Our target was an Hpt domain-containing protein from Tateyamaria: MAIDHDALKKLLDIVGGDPEDLAEFIEDFIEIAPNLVAEMRDGSSAADWEKVRIAAHTLKSNAKDLGAPDLSELSKALEDQCKTGNTAESVVLIDQIAAQTTAATAGLSEIDPATL

We started from this nanobody, numbered sequentially rather than by an antibody scheme: QVQLVESGGGLVQAGGSLRLSCAVSGRTFSNFWVGWFRQAPGKEREFVATIRWRRGIILYADSVKGRFTISRDTAKNMVFLQMNSLKIEDTALYYCAVSLRISKSYMGDPNTYFYWGQGTQVTVSS

The predicted pose of the binder on its target:
């Protein structure tokens, strides 16, 4: 999966231009994104759709900012399911999100912020 | 499990000062935002201030800039809100909250915060 380098450049500009700040954000994403997927699974299993919605909202935003638009769009779809109560397909969507999270974190781990 | 416990609320006269504390425990993530929100009766939850844990990046709502100061003590896992020059309109239930959002965009939106405390009441009298 291709990481959107323009999104990473925009993020770098927004937060002050230091490549070490971007490296920290990439590191934070790699740590946090799997935790958000685990929260989605836990919330879905417990029918706690507010928990799922907040986790999906957070991953949507983090993925967009870190240049993973496919993951962001899947997360938005899950957030929308939770908002409307139309959650019959949530397990399938969470599985897709988990797979895309693995792909996005692998792609981000290959980025050298100093060479953007 | 992440827990947030606020303390330091109370009754104070307008123009006075108060310091709120938030104890953060049970976390497994190394970086995050800790924010303060407030909710007055009949109103929606309103952003006050937030701080990024590792580098200390701070954002304030315009309504509190120059009067409130957020800080953190990373060794004690504590976040503080020093509130000076208090006004009657600062009366509210104050909540501590944690966000796992990475960038600082949308930090004033309560929906970016995943964990919440129970709140501590601040009442400003004339």
């Amino acid at each position: 999966m291709a990481i959107d380098h323009d999104a990473l450049k925009k993020l770098l500009d927004i937060v002050g231009g230091d490549p070490e700040d971007l490296a920290e954000f990439i590191e934070d994403f790699i740590e946090i994104a799997p935790n958000l997927v685990a929260e989605m699974r836990d919330g879905s299993s417990a029918a706690d759709w507010e928990k799922v919605r907040i986790a999906a909202h957070t991953l949507k935003s983090n993925a967009k900012d870190l240049g993973a638009p496919d993951l962001s769009e899947l997360s938005k779809a899950l957030e929308d399911q939770c908002k409307t109560g139309n959650t019959a397909e949530s397990v399938v969507l969470i599985d897709q999100i988990a797979a895309q999270t693995t792909a996005a974190t692998a792609g981000l781990s290959e980025i050298d912020p100093a060479t953007l | 499990q992440v827990q947030l416990v606020e303390s330091g609320g109370g009754l104070v006269q307008a123009g006075g000062s108060l310091r709120l504390s938030c104890a953060v425990s049970g976390r497994t993530f190394s970086n995050f935002w800790v924010g303060w929100f407030r909710q007055a009766p009949g109103k929606e939850r309103e952003f006050v201030a937030t701080i990024r844990w590792r580098r200390g990046i701070i954002l304030y709502a315009d309504s509190v800039k120059g009067r409130f100061t957020i800080s953190r003590d990373t060794a004690k896992n504590m976040v503080f809100l020093q509130m000076n020059s208090l006004k009657i309109e600062d009366t509210a239930l104050y909540y501590c909250a944690v966000s796992l959002r990475i960038s600082k965009s949308y930090m004033g939106d309560p929906n970016t915060y995943f964990y919440w405390g129970q709140g501590t009441q601040v009442t400003v009298s004339s």

The site was largely helical, with acidic target residues such as Glu24, Asp28 and Asp65 alongside hydrophobic ones such as Ile14, Phe25 and Ile32. All three of the binder's CDR loops reached it. Every structure and outcome you'll meet here was computed, not measured.

The starting design was our first reference. We began with phenylalanine 29 to leucine in CDR1 and tyrosine 115 to methionine in CDR3. The original rings only grazed target Glu31 and Glu39, respectively. As far as predicted binding went, the pair was severely detrimental. No reliable binding arrangement emerged. Such light contacts don't explain that, though either ring may have supported the loops.

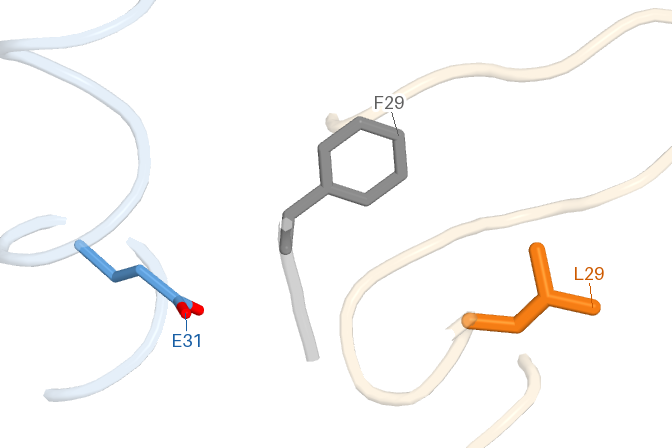
Phenylalanine 29 to leucine, overlaid on the earlier pose near target Glu31, with the old side chain gray, the new orange and the target blue. Throughout, dashed lines are the polar contacts of just the one model drawn; the text goes by what most predictions agree on, which may be fewer bonds.

Next came leucine 100 to tyrosine in CDR3. The leucine lay against target Ile32, and its backbone hydrogen-bonded to Asn62. The prediction classed this mutant as affinity-neutral, so leucine stayed. The backbone bond survived, and binder Phe29 now met target Glu31, Ile32 and Asn35, perhaps offsetting the leucine's lost packing.

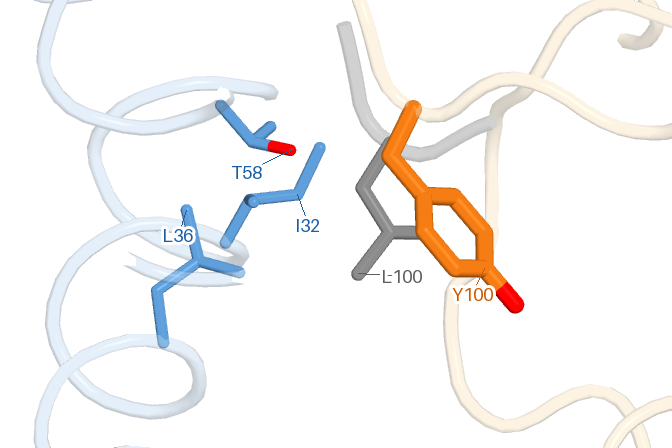
Leucine 100 to tyrosine, with target Ile32, Leu36 and Thr58.

Another mutant combined leucine 100 to isoleucine with arginine 55 to tyrosine. That CDR2 arginine formed a salt bridge with target Asp21 and rested on Glu24. Predicted affinity trailed the reference's badly. The binder couldn't be placed with confidence. Lost charge or a branched residue straining CDR3 could have been responsible.

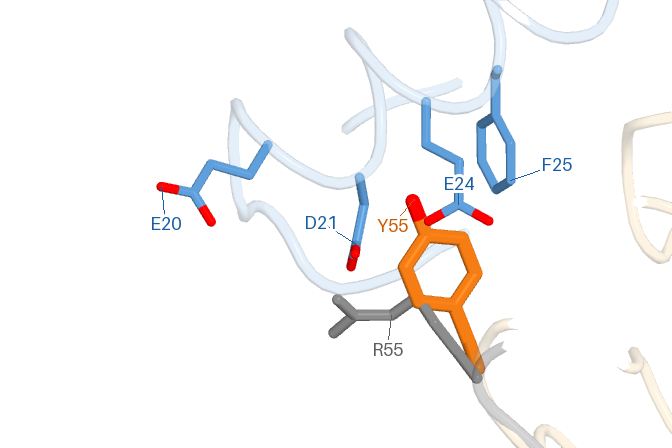
Arginine 55 to tyrosine, overlaid on the earlier pose, with target Glu20, Asp21, Glu24 and Phe25.

What about arginine 52 to asparagine? This CDR2 arginine made a salt bridge to target Asp28. For modelled binding, the mutation was detrimental. The complex became uncertain, plausibly because a short, neutral amide couldn't replace that charge pairing.

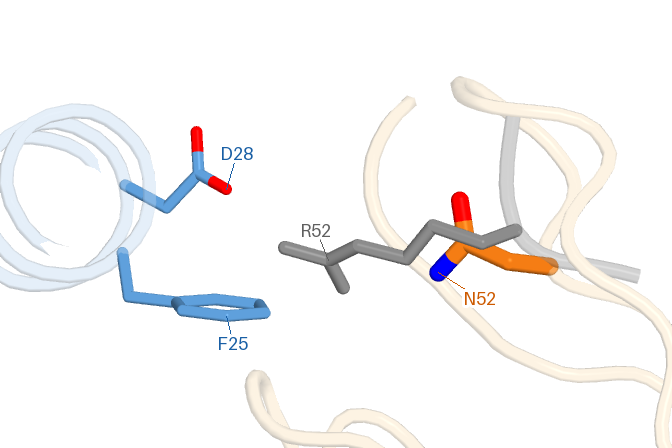
Arginine 52 to asparagine, with target Phe25 and Asp28.

Then came arginine 55 to glycine, at the bridge to target Asp21, with threonine 112 to proline, where CDR3 brushed target His57. This mutant was computed to be strongly affinity-reducing. It gave no dependable pose. Charge loss was again a suspect, though glycine and proline could also have reshaped their loops.

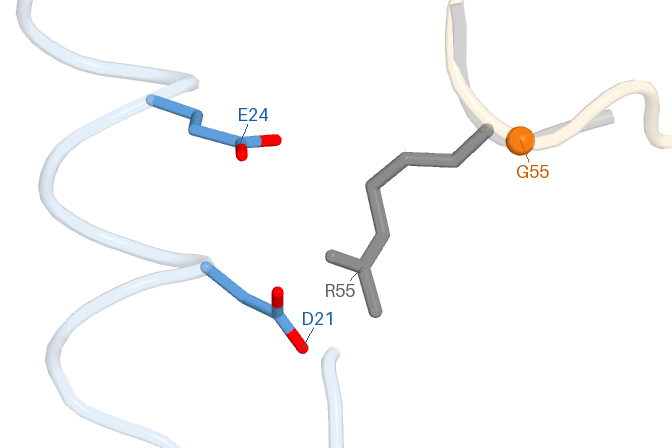
Arginine 55 to glycine, with target Asp21 and Glu24.

The next mutant took asparagine 31 to arginine in CDR1 and serine 103 to arginine in CDR3. The asparagine hydrogen-bonded to target Glu24 and Asp28, the serine to Asp65. Expected affinity fell far below the reference's. No contacts could be trusted, but at least one arginine may have been too bulky, even facing acidic partners.

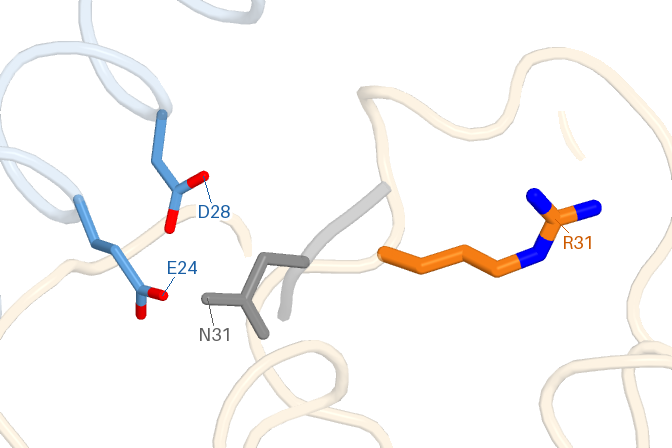
Asparagine 31 to arginine, with target Glu24 and Asp28.

Arginine 101 to serine changed a CDR3 residue that hydrogen-bonded to target Ser61 and formed a salt bridge with Asp65. In terms of predicted binding, it was neutral, and the starting design remained the reference. Serine merely skimmed target Thr58 and Asn62, suggesting that the bridge was dispensable here.

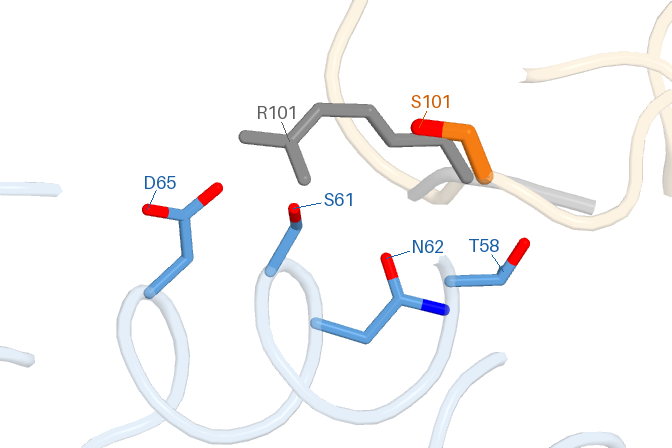
Arginine 101 to serine, with target Thr58, Ser61, Asn62 and Asp65.

The same position changed again in arginine 101 to lysine, alongside lysine 104 to proline, where CDR3 scarcely reached target Ile14. The prediction was affinity-enhancing, and this mutant became the reference. Lys101 kept the arginine's bonds, Pro104 settled against Ile14, and binder Phe29 gained target Asn35. Proline's nonpolar ring may have suited that patch while stiffening the loop, but this mutant alone couldn't apportion credit.

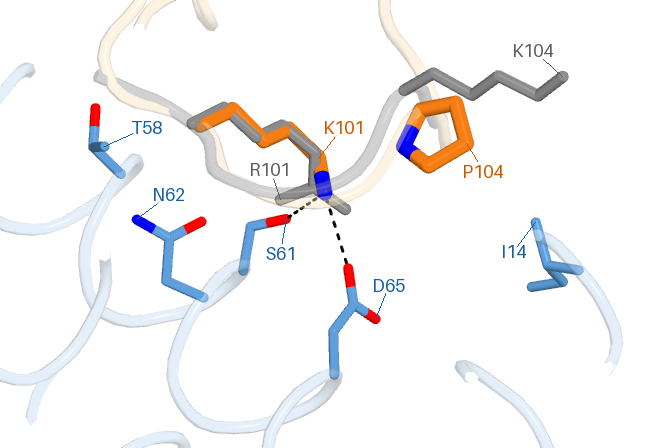
Arginine 101 to lysine and lysine 104 to proline, with target Ile14, Ser61 and Asp65.

Next door, serine 105 to leucine replaced a residue in faint contact with target Asp65. Its computed affinity roughly equalled the reference's, so it wasn't kept. Leucine covered target Ile14 while binder Pro104 switched from Ile14 to target Phe25. That trade may have yielded little, despite some added contacts elsewhere.

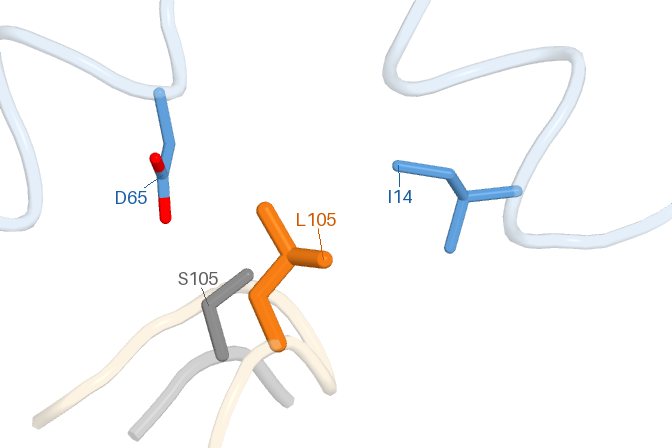
Serine 105 to leucine, with target Ile14 and Asp65.

Lysine 101 to arginine then restored the original residue facing target Ser61 and Asp65. As far as modelled binding went, this was beneficial, giving a new reference. Those bonds were unchanged, so they don't explain the gain. Elsewhere, binder Arg54 bridged to target Glu27, binder Ile57 met target Phe25, and Pro104 reached target Val15, although other contacts lapsed. Notice that Pro104 was now the only difference from the start, which isolated it as a predicted improvement.

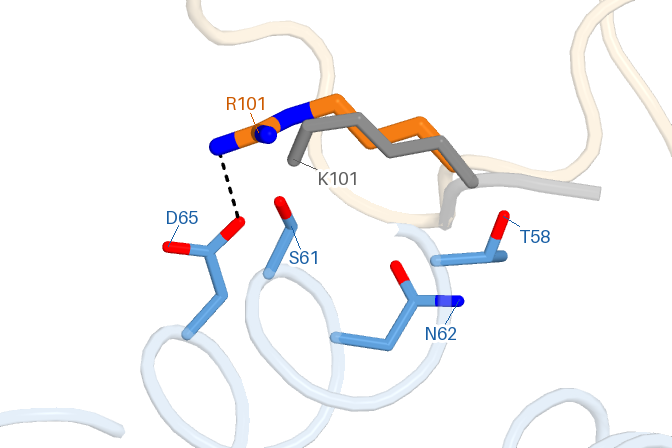
Lysine 101 to arginine, with target Thr58, Ser61, Asn62 and Asp65.

Asparagine 31 to glutamine came with arginine 55 to glutamate. The asparagine still bonded to target Glu24 and Asp28, while the arginine now paired with Asp18, Asp21 and Glu24. This mutant was predicted to be affinity-reducing. Glutamine touched Asp28 but lost the hydrogen bonds, and glutamate put negative charge beside Glu24. Both repulsion and lost bonding could have contributed.

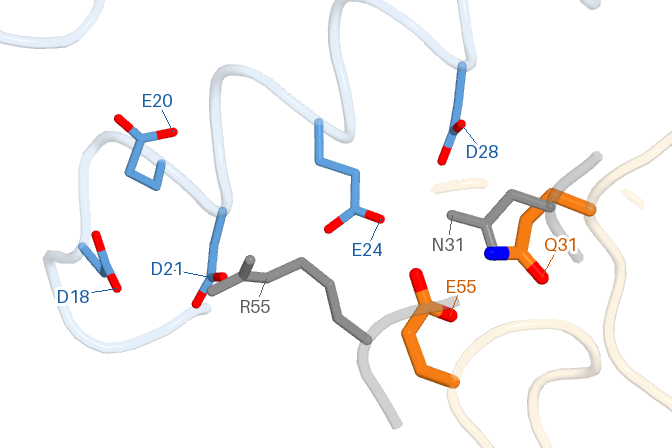
Arginine 55 to glutamate and asparagine 31 to glutamine, with target Asp18, Asp21, Glu24 and Asp28.

Then we had phenylalanine 29 to tyrosine with serine 103 to glutamate. The phenylalanine lay across target Glu31, Ile32 and Asn35, and the serine against Asp65. Expected affinity about matched the reference's, and neither mutation was retained. Tyrosine exchanged Glu31 for a hydrogen bond to target Glu39. Glutamate reached target Leu11 and Ile14 but sat near the like-charged Asp65, so gains and costs may have cancelled.

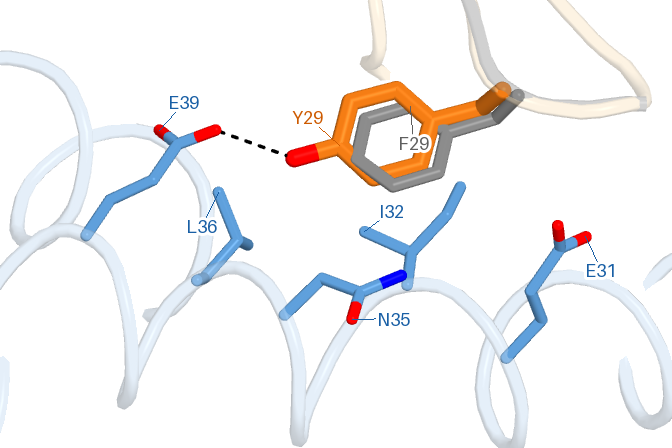
Phenylalanine 29 to tyrosine, with target Glu31, Ile32, Asn35 and Glu39.

Within CDR3, isoleucine 102 to histidine accompanied phenylalanine 114 to tyrosine. The isoleucine nestled among the target's Phe25, Asp28, Phe29, Asn62 and Leu66, its backbone bonded to Asn62, while binder Phe114 touched target Ile54 and His57. For predicted binding, the combination was highly detrimental. The binder shifted, leaving histidine against target His57 and Thr58, and tyrosine against Ile54 alone. A polar ring probably fitted that largely hydrophobic pocket poorly, though tyrosine may have shared the blame.

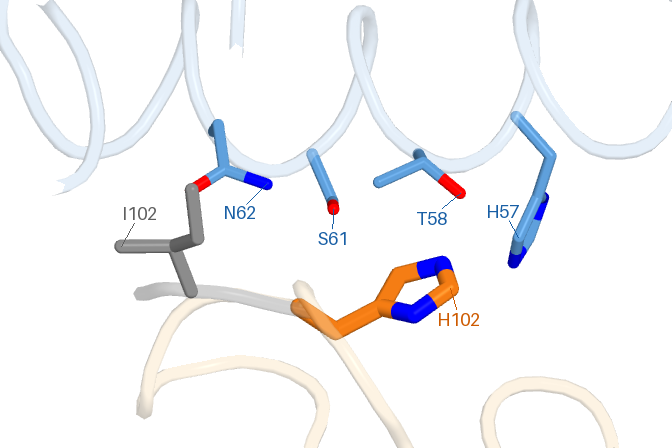
Isoleucine 102 to histidine, the old binder overlaid on the new pose, with target His57, Thr58, Ser61 and Asn62.

Isoleucine 102 to valine, by itself, shortened the side chain in that pocket by one carbon. The computed verdict was affinity-reducing. Valine kept the backbone bond and most neighbors but no longer reached the target's Phe29, suggesting that filling the pocket mattered.

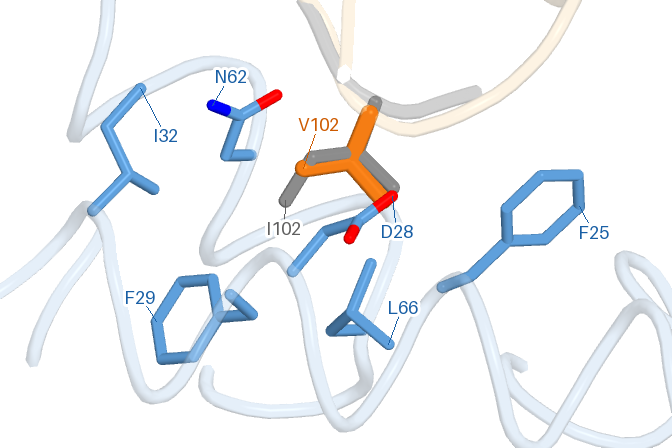
Isoleucine 102 to valine, with target Phe25, Phe29, Asn62 and Leu66.

Arginine 52 to asparagine returned, now with leucine 100 to glycine. The old side chains engaged target Asp28 and Ile32, respectively. Modelled affinity fell short of the reference's. Asparagine found no stable partner, glycine kept only the backbone bond to target Asn62, and CDR1 lost hydrogen bonds. The missing salt bridge was a likely contributor, given the earlier single mutant.

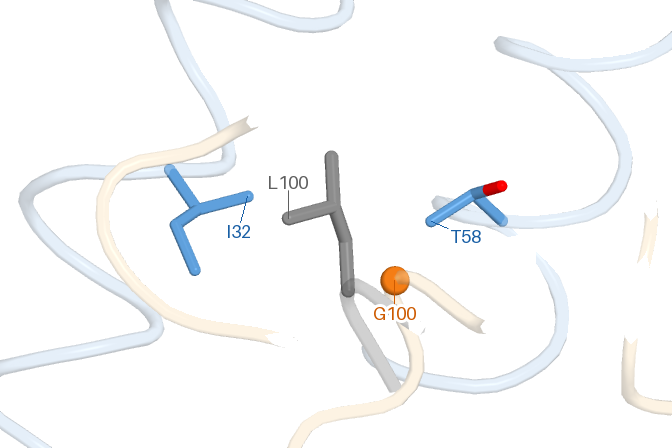
Leucine 100 to glycine, with target Ile32 and Thr58.

Serine 105 to leucine also returned, this time with arginine at 101 and the serine just grazing target Ile14. As far as predicted binding went, it was beneficial, and it was kept. Leucine took over Ile14 from Pro104, binder Arg52 met target Phe25, and binder Ser103 regained its hydrogen bond to Asp65. Binder Asn31 lost its bond to target Glu24, and Ile102 its contact with target Leu66. Better hydrophobic coverage may have helped, but the contacts don't clearly explain why leucine helped with Arg101 and not with Lys101.

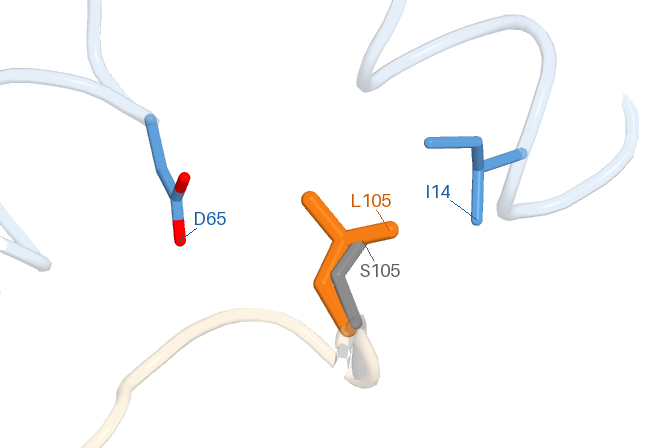
Serine 105 to leucine, with target Ile14 and Asp65.

That mutant was the best design overall: QVQLVESGGGLVQAGGSLRLSCAVSGRTFSNFWVGWFRQAPGKEREFVATIRWRRGIILYADSVKGRFTISRDTAKNMVFLQMNSLKIEDTALYYCAVSLRISPLYMGDPNTYFYWGQGTQVTVSS

It carried just lysine 104 to proline and serine 105 to leucine, yet it was predicted to bind far better than the start, with a confidently modelled interface.

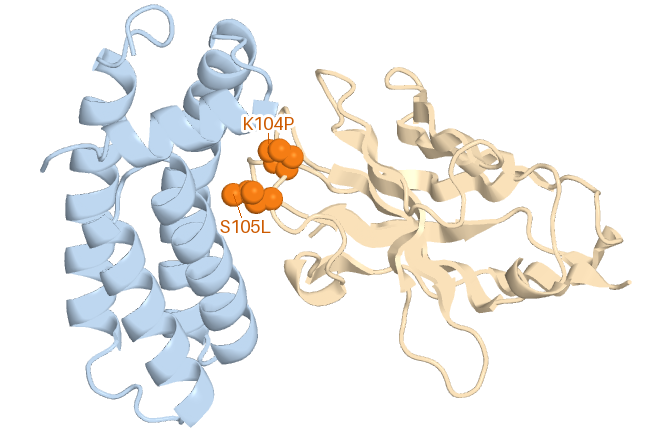
The final complex, target pale blue and binder pale orange, with the changed side chains as orange spheres.

So what did this target want? The predictions favored a hydrophobic anchor at binder position 102, where isoleucine reached target Phe25, Phe29 and Ile32, with backbone bonds from positions 100 and 102 to target Asn62. They favored nonpolar residues nearby, Pro104 on target Val15 and Phe25 and Leu105 on Ile14. Aromatic rings at binder positions 29 and 114 supplied further packing.

Facing the target's acidic stretch from Asp18 to Asp28, they favored arginines at binder positions 52, 54 and 55. Small polar residues at 30, 31 and 103 supplied hydrogen bonds. At 101, arginine was preferred to lysine, although serine was tolerated in the starting design.

The clearest things to avoid were shrinking Ile102 and giving up the Arg52 salt bridge. Replacing Arg55, putting histidine at 102, installing arginines at 31 and 103, and removing the rings at 29 and 115 were also predicted to be unfavorable, but that evidence came only from paired mutations.